Designing an antibody Fv against a Dysgonomonas DUF4286 protein

The target is a DUF4286 family protein from unclassified Dysgonomonas: MFIYNTTFHIDDDILDDGLVFLKKVYIPQALVSGELYEARLSFIHHQHEESGSSFSLQFRTQSVEDLNNWAQTDGFILQQKMVELFGNKMTGFNTLLEEIDFYK

The starting Fv, with each chain numbered sequentially: VH: EVQLQQSGPELEKPGASVKISCMASGYTFTEYFMNWVKQSNGKSLEWIGNIDTDDGSTRYNQKFKDKATLTVDKSSSTAYMQLKSLTSEDSAVYYCARYDVDPEKGTFTDYWGQGTSVTVSS VL: DIVMTQSPATLSVTPGDRVSLSCRASQSVSDGVHWYQQKSHESPRLLIKYNKRTGIPSRFSGSGSGSDFTLSINSVEPEDVGVYYCQNSYKGLRTFGSGTKLEIK

Predicted complex (target, then binder):
Amino acid sequence: MFIYNTTFHIDDDILDDGLVFLKKVYIPQALVSGELYEARLSFIHHQHEESGSSFSLQFRTQSVEDLNNWAQTDGFILQQKMVELFGNKMTGFNTLLEEIDFYK
Amino acid sequence: EVQLQQSGPELEKPGASVKISCMASGYTFTEYFMNWVKQSNGKSLEWIGNIDTDDGSTRYNQKFKDKATLTVDKSSSTAYMQLKSLTSEDSAVYYCARYDVDPEKGTFTDYWGQGTSVTVSS
Amino acid sequence: DIVMTQSPATLSVTPGDRVSLSCRASQSVSDGVHWYQQKSHESPRLLIKYNKRTGIPSRFSGSGSGSDFTLSINSVEPEDVGVYYCQNSYKGLRTFGSGTKLEIK
């Protein structure tokens, strides 16, 4: 089981628009193919003295192949839309996680 | 179609409070922020603040922090602004507004309520 | 606090004229301002956000950076009568200018 995490940083002057984009555009479109599923959006607390806000968006995916297919299709389109709307005021850093163990 | 329907005109005395409503329809209410704007004398525009309609978190213009309180009722898709301790300087038209993104055109749009007139008699 | 200064306060023009409306911030603001149009007895409407047109006529354009910004109308039409406001959103605060009234003569 894999988790595809993106840590988004959103400048203060576009925060509301950036969150609307994530909730209305990014997440719905990312889920369409079924290659990514179970979206979780979280605010990241404990920021350093820098401006802006950071968010973790996580999806589950069954395989690296599914993630790569998504990244080359929906992921590519979504990245282009984000850059067109926000330029460098909204950026993302991607991390692929593999679940090693589950503890109750 | 997106619509923001505001409550009707208010006539109040100094020291009173008033609560203005903004009922949203035609979209998923919790996906957007609701903004409030004051227009004095049909000209001056001032941003009061906004509210995240999903979790209720607010941001205020410092000038209005002790004047206005923003809330939402998700079950009725309605945003509220309460103004307290009214003075004649609070006489204005108050708007609710939300913004949207259009990812196909790479641009933005907005939707405004019709405005609510508040008159504070001296 | 950022003060947004608009000039001129009133601009009287003939249809077909090319006009420019000025907006100056009291300090440098990032990379753009927003422009609104308000026609008589109507709510404001967003024209330009971050120097990008919304779904409005192509005759409107926004330009500028730092502290000096311009709304341009390359051929004024009678329907453009109204008041135009600039607004910044620097560091999450939103400040409107005093407005420029556009009139047809």

Every structure and outcome described here is a computed view of the interface, and none has been measured in a lab.

1. Heavy Asp54, in CDR-H2, only grazes target Lys23. What does D54N do? Prediction: affinity is essentially unchanged, and the starting design remains the baseline. Asn54 makes no lasting target contact, which suggests that the charge at this peripheral position contributes little.

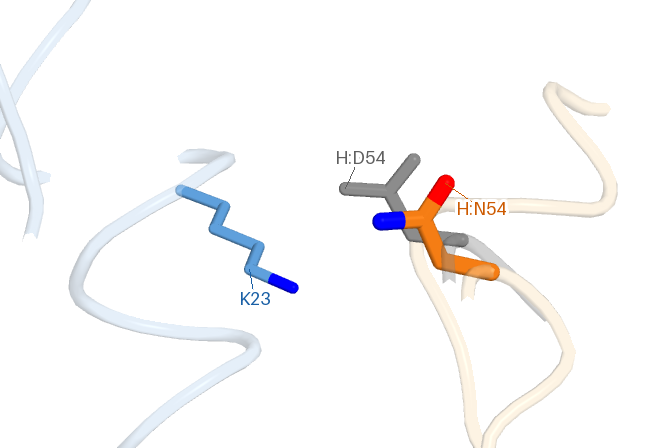
Heavy D54N near target Lys23, with the old side chain in gray, the new one in orange and the target in blue. These views use one predicted model apiece and draw its polar contacts as dashes; the description keeps to bonds found in a majority of the models.

2. Heavy Gly106, in CDR-H3, brushes target Glu84 and Leu85. How does G106N fare? Prediction: the modelled interaction gets stronger, and the substitution enters the baseline. Asn106 hydrogen-bonds to target Glu84 and the backbone of Lys81, while resting against Lys81 and Leu85. Its small amide probably gives the loop a polar grip on this helix that glycine cannot offer.

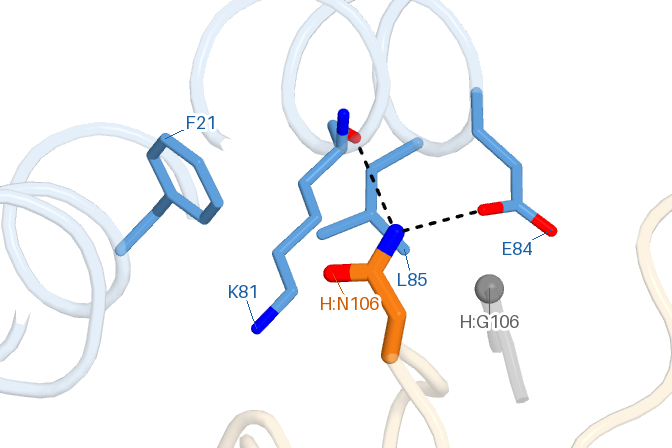
Heavy G106N with target Phe21, Lys81, Glu84 and Leu85.

3. Heavy Asn106 now engages target Lys81, Glu84 and Leu85. What follows from N106F? Prediction: the design underperforms badly in silico, so Asn106 stays. No reliable pose emerges, leaving no contacts to interpret. The ring cannot make the amide's hydrogen bonds and may be too large for the site.

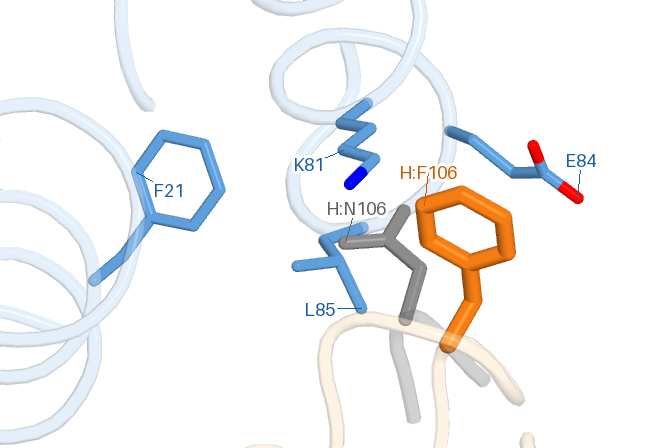
Heavy N106F with target Phe21, Lys81, Glu84 and Leu85.

4. Heavy Phe108, in CDR-H3, lies against target Asp17, Leu85 and Phe86. What is the effect of F108L? Prediction: computed affinity is lower, and the baseline stands. Leu108 still meets the two hydrophobic residues but no longer reaches target Asp17, which also loses its hydrogen bond from light Tyr50. The broader ring seems to fill this space between helices better.

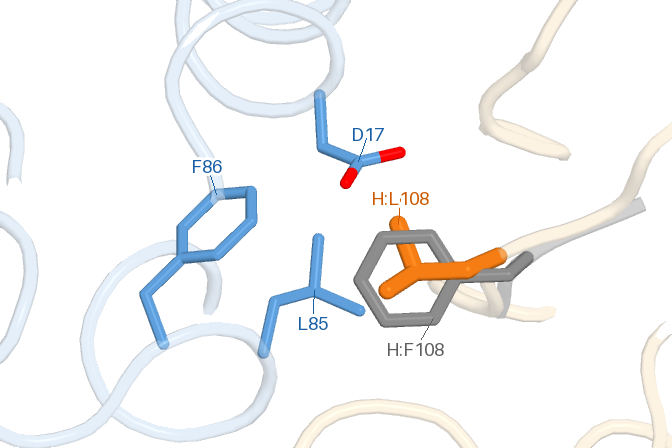
Heavy F108L with target Asp17, Leu85 and Phe86.

5. Heavy Asp100, in CDR-H3, forms a salt bridge with target Lys24 in the starting design but only skims Val20 and Lys24 in the baseline. What does D100V bring? Prediction: the modelled interaction gets much weaker, and Asp100 is retained. Val100 finds no stable partner, and target Val20 trades its contact with heavy Tyr32 for one with heavy Phe33. Such faint prior contacts do not explain so large a loss; the aspartate may support the loop's shape or complement the nearby lysine.

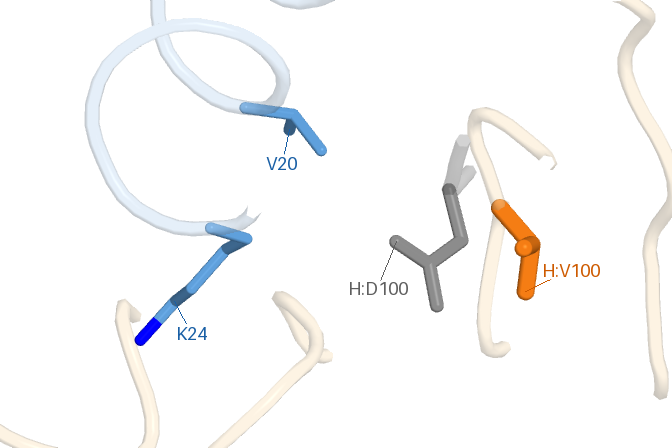
Heavy D100V with target Val20 and Lys24.

6. Light Tyr50, in CDR-L2, touches target Ile14 and hydrogen-bonds to Asp17 and the Asp13 backbone. How does Y50N compare? Prediction: the effect is negative, so the tyrosine stays. Asn50 instead touches and hydrogen-bonds to target Lys89, while heavy Arg59 loses its salt bridge to target Asp16. The shorter side chain apparently cannot span the patch that tyrosine covers.

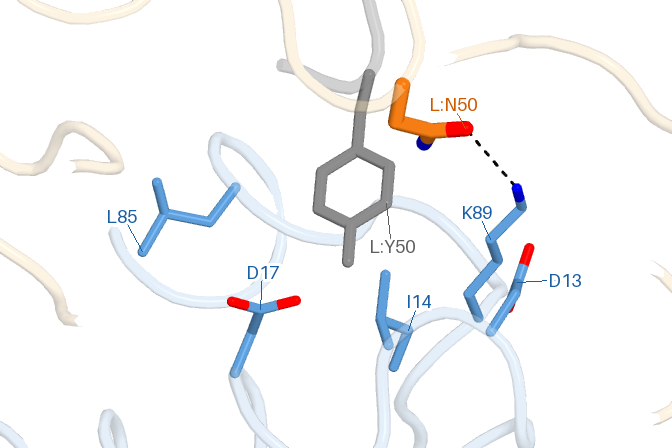
Light Y50N with target Asp13, Ile14, Asp17, Leu85 and Lys89.

7. Light Tyr90, in CDR-L3, makes glancing contact with target Asp13. What happens with Y90H? Prediction: the two designs perform alike in silico, and the baseline is kept. His90 is just as marginal a neighbor of Asp13, so neither ring appears to contribute much.

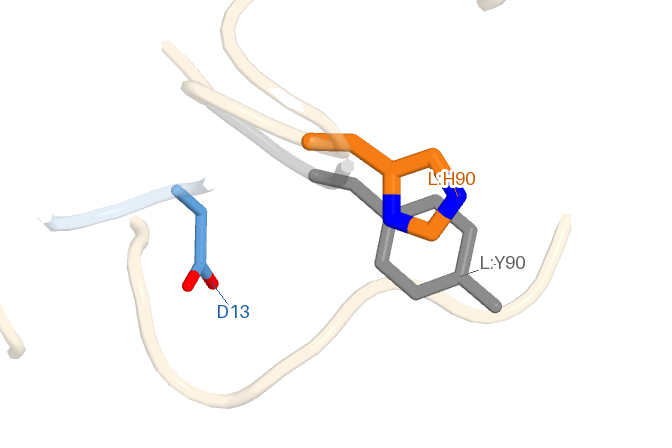
Light Y90H with target Asp13.

8. Light Lys49, a framework residue, forms a salt bridge with target Asp17. Where does K49D lead? Prediction: computed affinity is far lower, and the substitution is dropped. The complex cannot be placed with confidence. A likely cause is that reversing the charge turns an attraction to Asp17 into repulsion.

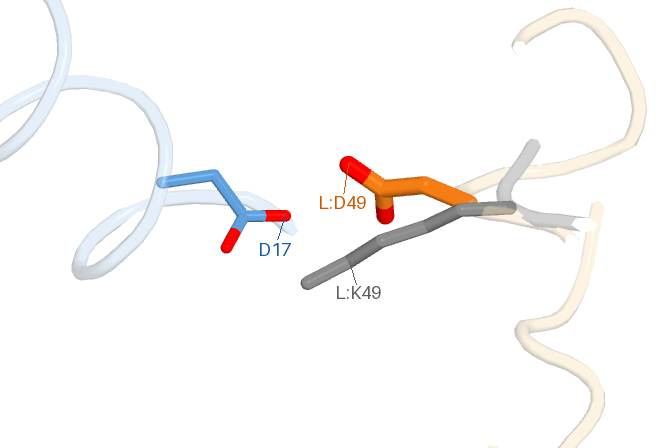
Light K49D with target Asp17.

9. Light Ser89, in CDR-L3, hydrogen-bonds to the backbone of target Asp13. What comes of S89L? Prediction: it is expected to weaken binding, so Ser89 remains. Leu89 leans on Asp13 without the hydrogen bond, and heavy Pro103 loses its backbone hydrogen bond to target Lys81. Leucine's particular shape may fit awkwardly, but the contacts do not settle the cause.

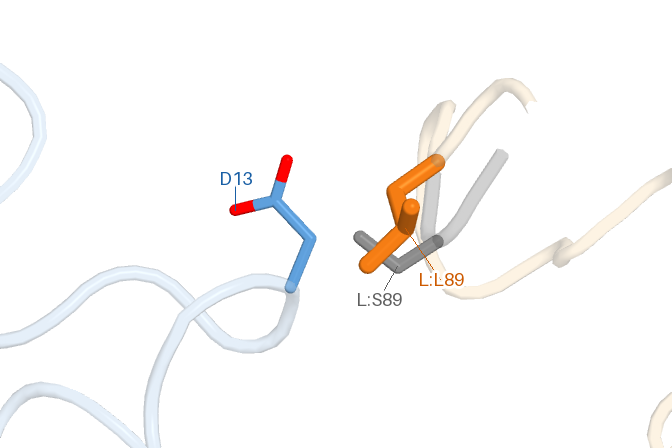
Light S89L with target Asp13.

10. Heavy Val101, in CDR-H3, sits against target Val25 and Leu85. What does V101I change? Prediction: computed affinity is higher, and Ile101 joins heavy Asn106 in the baseline. It keeps both contacts and adds target Val20 and Phe21. The extra carbon probably fills this hydrophobic patch more completely while preserving valine's branching near the backbone.

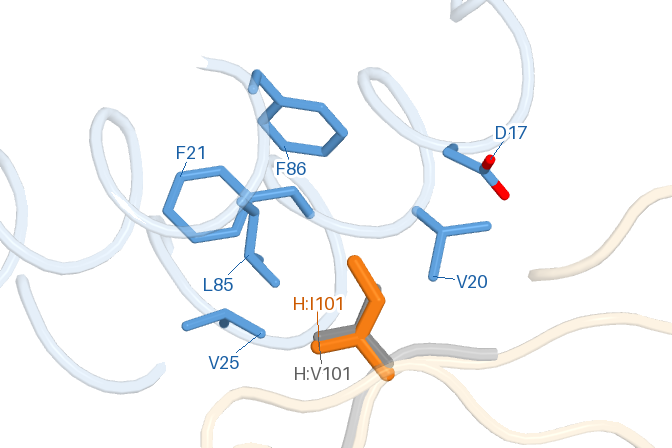
Heavy V101I with target Val20, Phe21, Val25 and Leu85.

11. Light Ser89 still holds the backbone of target Asp13 through a hydrogen bond. How does S89F perform? Prediction: the effect is neutral, and serine is kept. Phe89 gives up the bond and lies against target Asp12 and Asp13. The hydrogen bond therefore looks dispensable, perhaps because the ring's wider contact compensates in a way that leucine's does not.

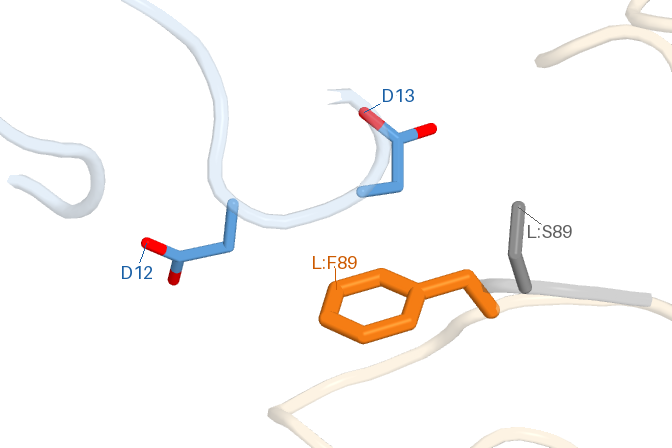
Light S89F with target Asp12 and Asp13.

12. With light Ser89 again bonded to the target Asp13 backbone, what does S89T do? Prediction: the modelled interaction stays about as strong, and the baseline does not change. Thr89 makes the same hydrogen bond, and its added methyl group seems to be tolerated without adding anything useful.

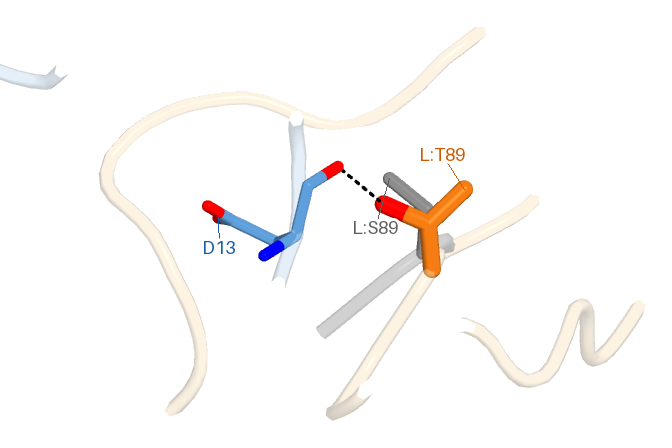
Light S89T with target Asp13.

13. Heavy Asn106 hydrogen-bonds to target Glu84 and the Lys81 backbone, and also touches Leu85. What results from N106I? Prediction: the design underperforms in silico and is set aside. Ile106 contacts all three residues but hydrogen-bonds to none. This suggests that asparagine's value lies in its polar bonds as well as the space it fills.

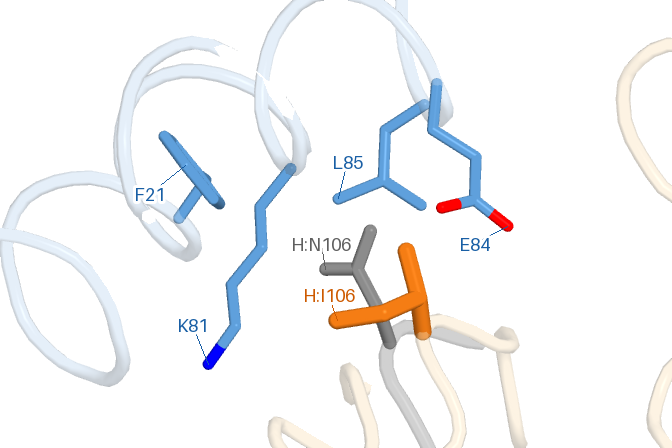
Heavy N106I with target Phe21, Lys81, Glu84 and Leu85.

14. Light Asp31, in CDR-L1, has no persistent target contact in the baseline, although in the starting design it pairs with target Lys89 and sits near Asp13. How does D31I fare? Prediction: it outperforms the baseline in silico and is carried forward. Ile31 nestles against target Phe86 and Lys89, while target Asp13 gains a hydrogen bond from the light Lys91 backbone and loses one from light Tyr50. New nonpolar contact and less negative charge near Asp13 may both help, and this round cannot separate them.

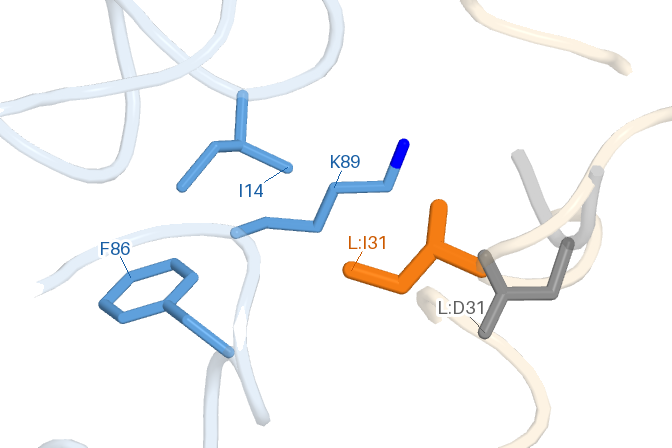
Light D31I with target Ile14, Phe86 and Lys89.

15. Heavy Asn106 retains its hydrogen bonds to target Glu84 and the Lys81 backbone. What is the outcome of N106D? Prediction: the effect is strongly negative, so asparagine stays. Asp106 gains a salt bridge to Lys81 but loses both hydrogen bonds, and heavy Ile101 parts from target Phe21 and Leu85. Aspartate lacks the amide's hydrogen-bond donor and probably repels Glu84, costs that the new ion pair does not seem to cover.

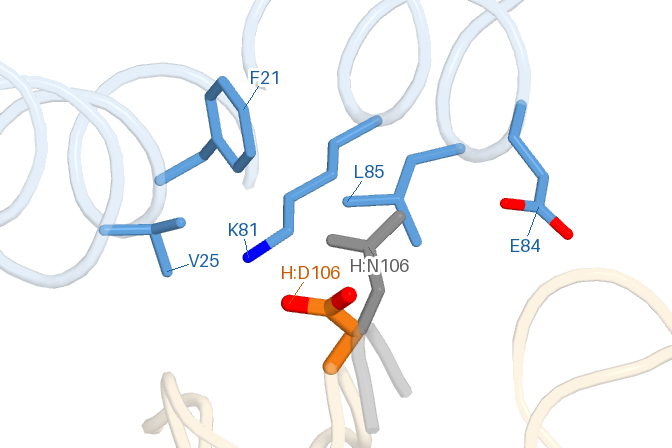
Heavy N106D with target Phe21, Val25, Lys81, Glu84 and Leu85.

16. Light Ser30, in CDR-L1, hydrogen-bonds to target Lys89. What follows from S30G? Prediction: the modelled interaction gets weaker, and Ser30 is retained. Gly30 loses the bond and merely brushes target Asp13, while heavy Tyr32 cedes target Val20 and Lys24 to heavy Phe33. Removing the hydroxyl and loosening the loop may let the whole Fv shift.

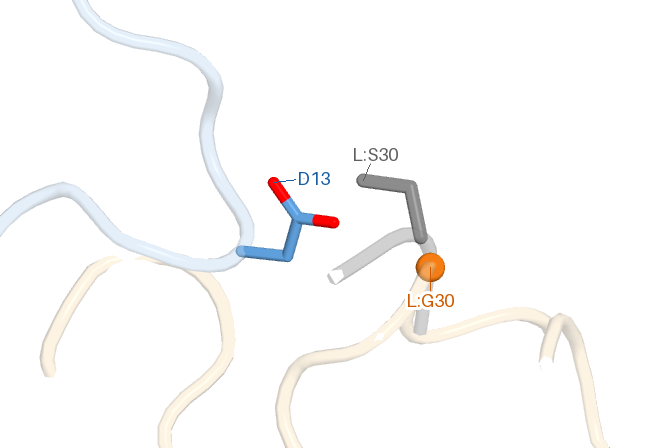
Light S30G with target Asp13, the previous binder superimposed on the new pose.

17. Light Gly32, in CDR-L1, makes no consistent contact with the target. What does G32A do? Prediction: it is expected to weaken binding, so glycine remains. Ala32 touches target Asp13, but light Ile31 loses target Phe86, heavy Phe33 loses target Leu19, and heavy Asn50 no longer hydrogen-bonds to target Asp16. Even a methyl group here may nudge the target away from its other partners.

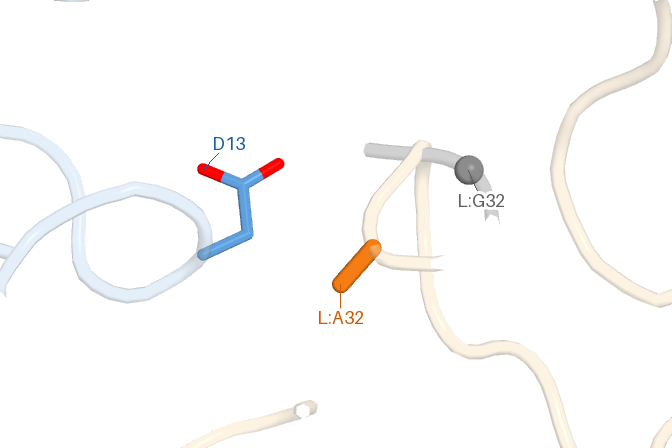
Light G32A with target Asp13, the previous binder overlaid on the new pose.

The best design overall is the baseline from round 14, carrying heavy G106N, heavy V101I and light D31I. It far outperforms the starting Fv in silico, and its interface is modelled with confidence.

Its sequence: VH: EVQLQQSGPELEKPGASVKISCMASGYTFTEYFMNWVKQSNGKSLEWIGNIDTDDGSTRYNQKFKDKATLTVDKSSSTAYMQLKSLTSEDSAVYYCARYDIDPEKNTFTDYWGQGTSVTVSS VL: DIVMTQSPATLSVTPGDRVSLSCRASQSVSIGVHWYQQKSHESPRLLIKYNKRTGIPSRFSGSGSGSDFTLSINSVEPEDVGVYYCQNSYKGLRTFGSGTKLEIK

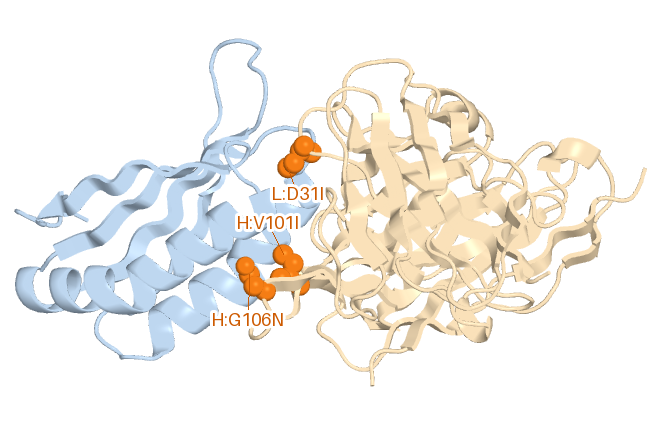
The final complex, with the target in pale blue, the binder in pale orange and the side chains that differ from the start as orange spheres.

Against this target, the predictions favor well-fitted nonpolar side chains over the patch formed by target Val20, Phe21, Val25, Leu85 and Phe86. That means isoleucine at heavy 101 and light 31, and phenylalanine at heavy 108. Beside the patch, they favor asparagine at heavy 106, a neutral amide that can donate hydrogen bonds to target Glu84 and the Lys81 backbone.

They also favor complementary partners for the target's charges. Light Lys49 and Tyr50 engage target Asp17, and light Ser30 holds target Lys89. Heavy Asn50, heavy Arg59 and light Arg94 surround target Asp16, while heavy Glu31 and Tyr32 meet target Lys24, although no round tests those positions. Heavy Asp100 looks worth keeping despite its sparse contacts.

The changes to avoid, on these predictions, are an acid at light 49, an acidic or hydrophobic residue at heavy 106, valine at heavy 100, smaller side chains at heavy 108, light 30 or light 50, and added bulk at light 32. Heavy 54 and light 90 tolerate the conservative substitutions tried, and light 89 accepts threonine or phenylalanine but does less well with leucine.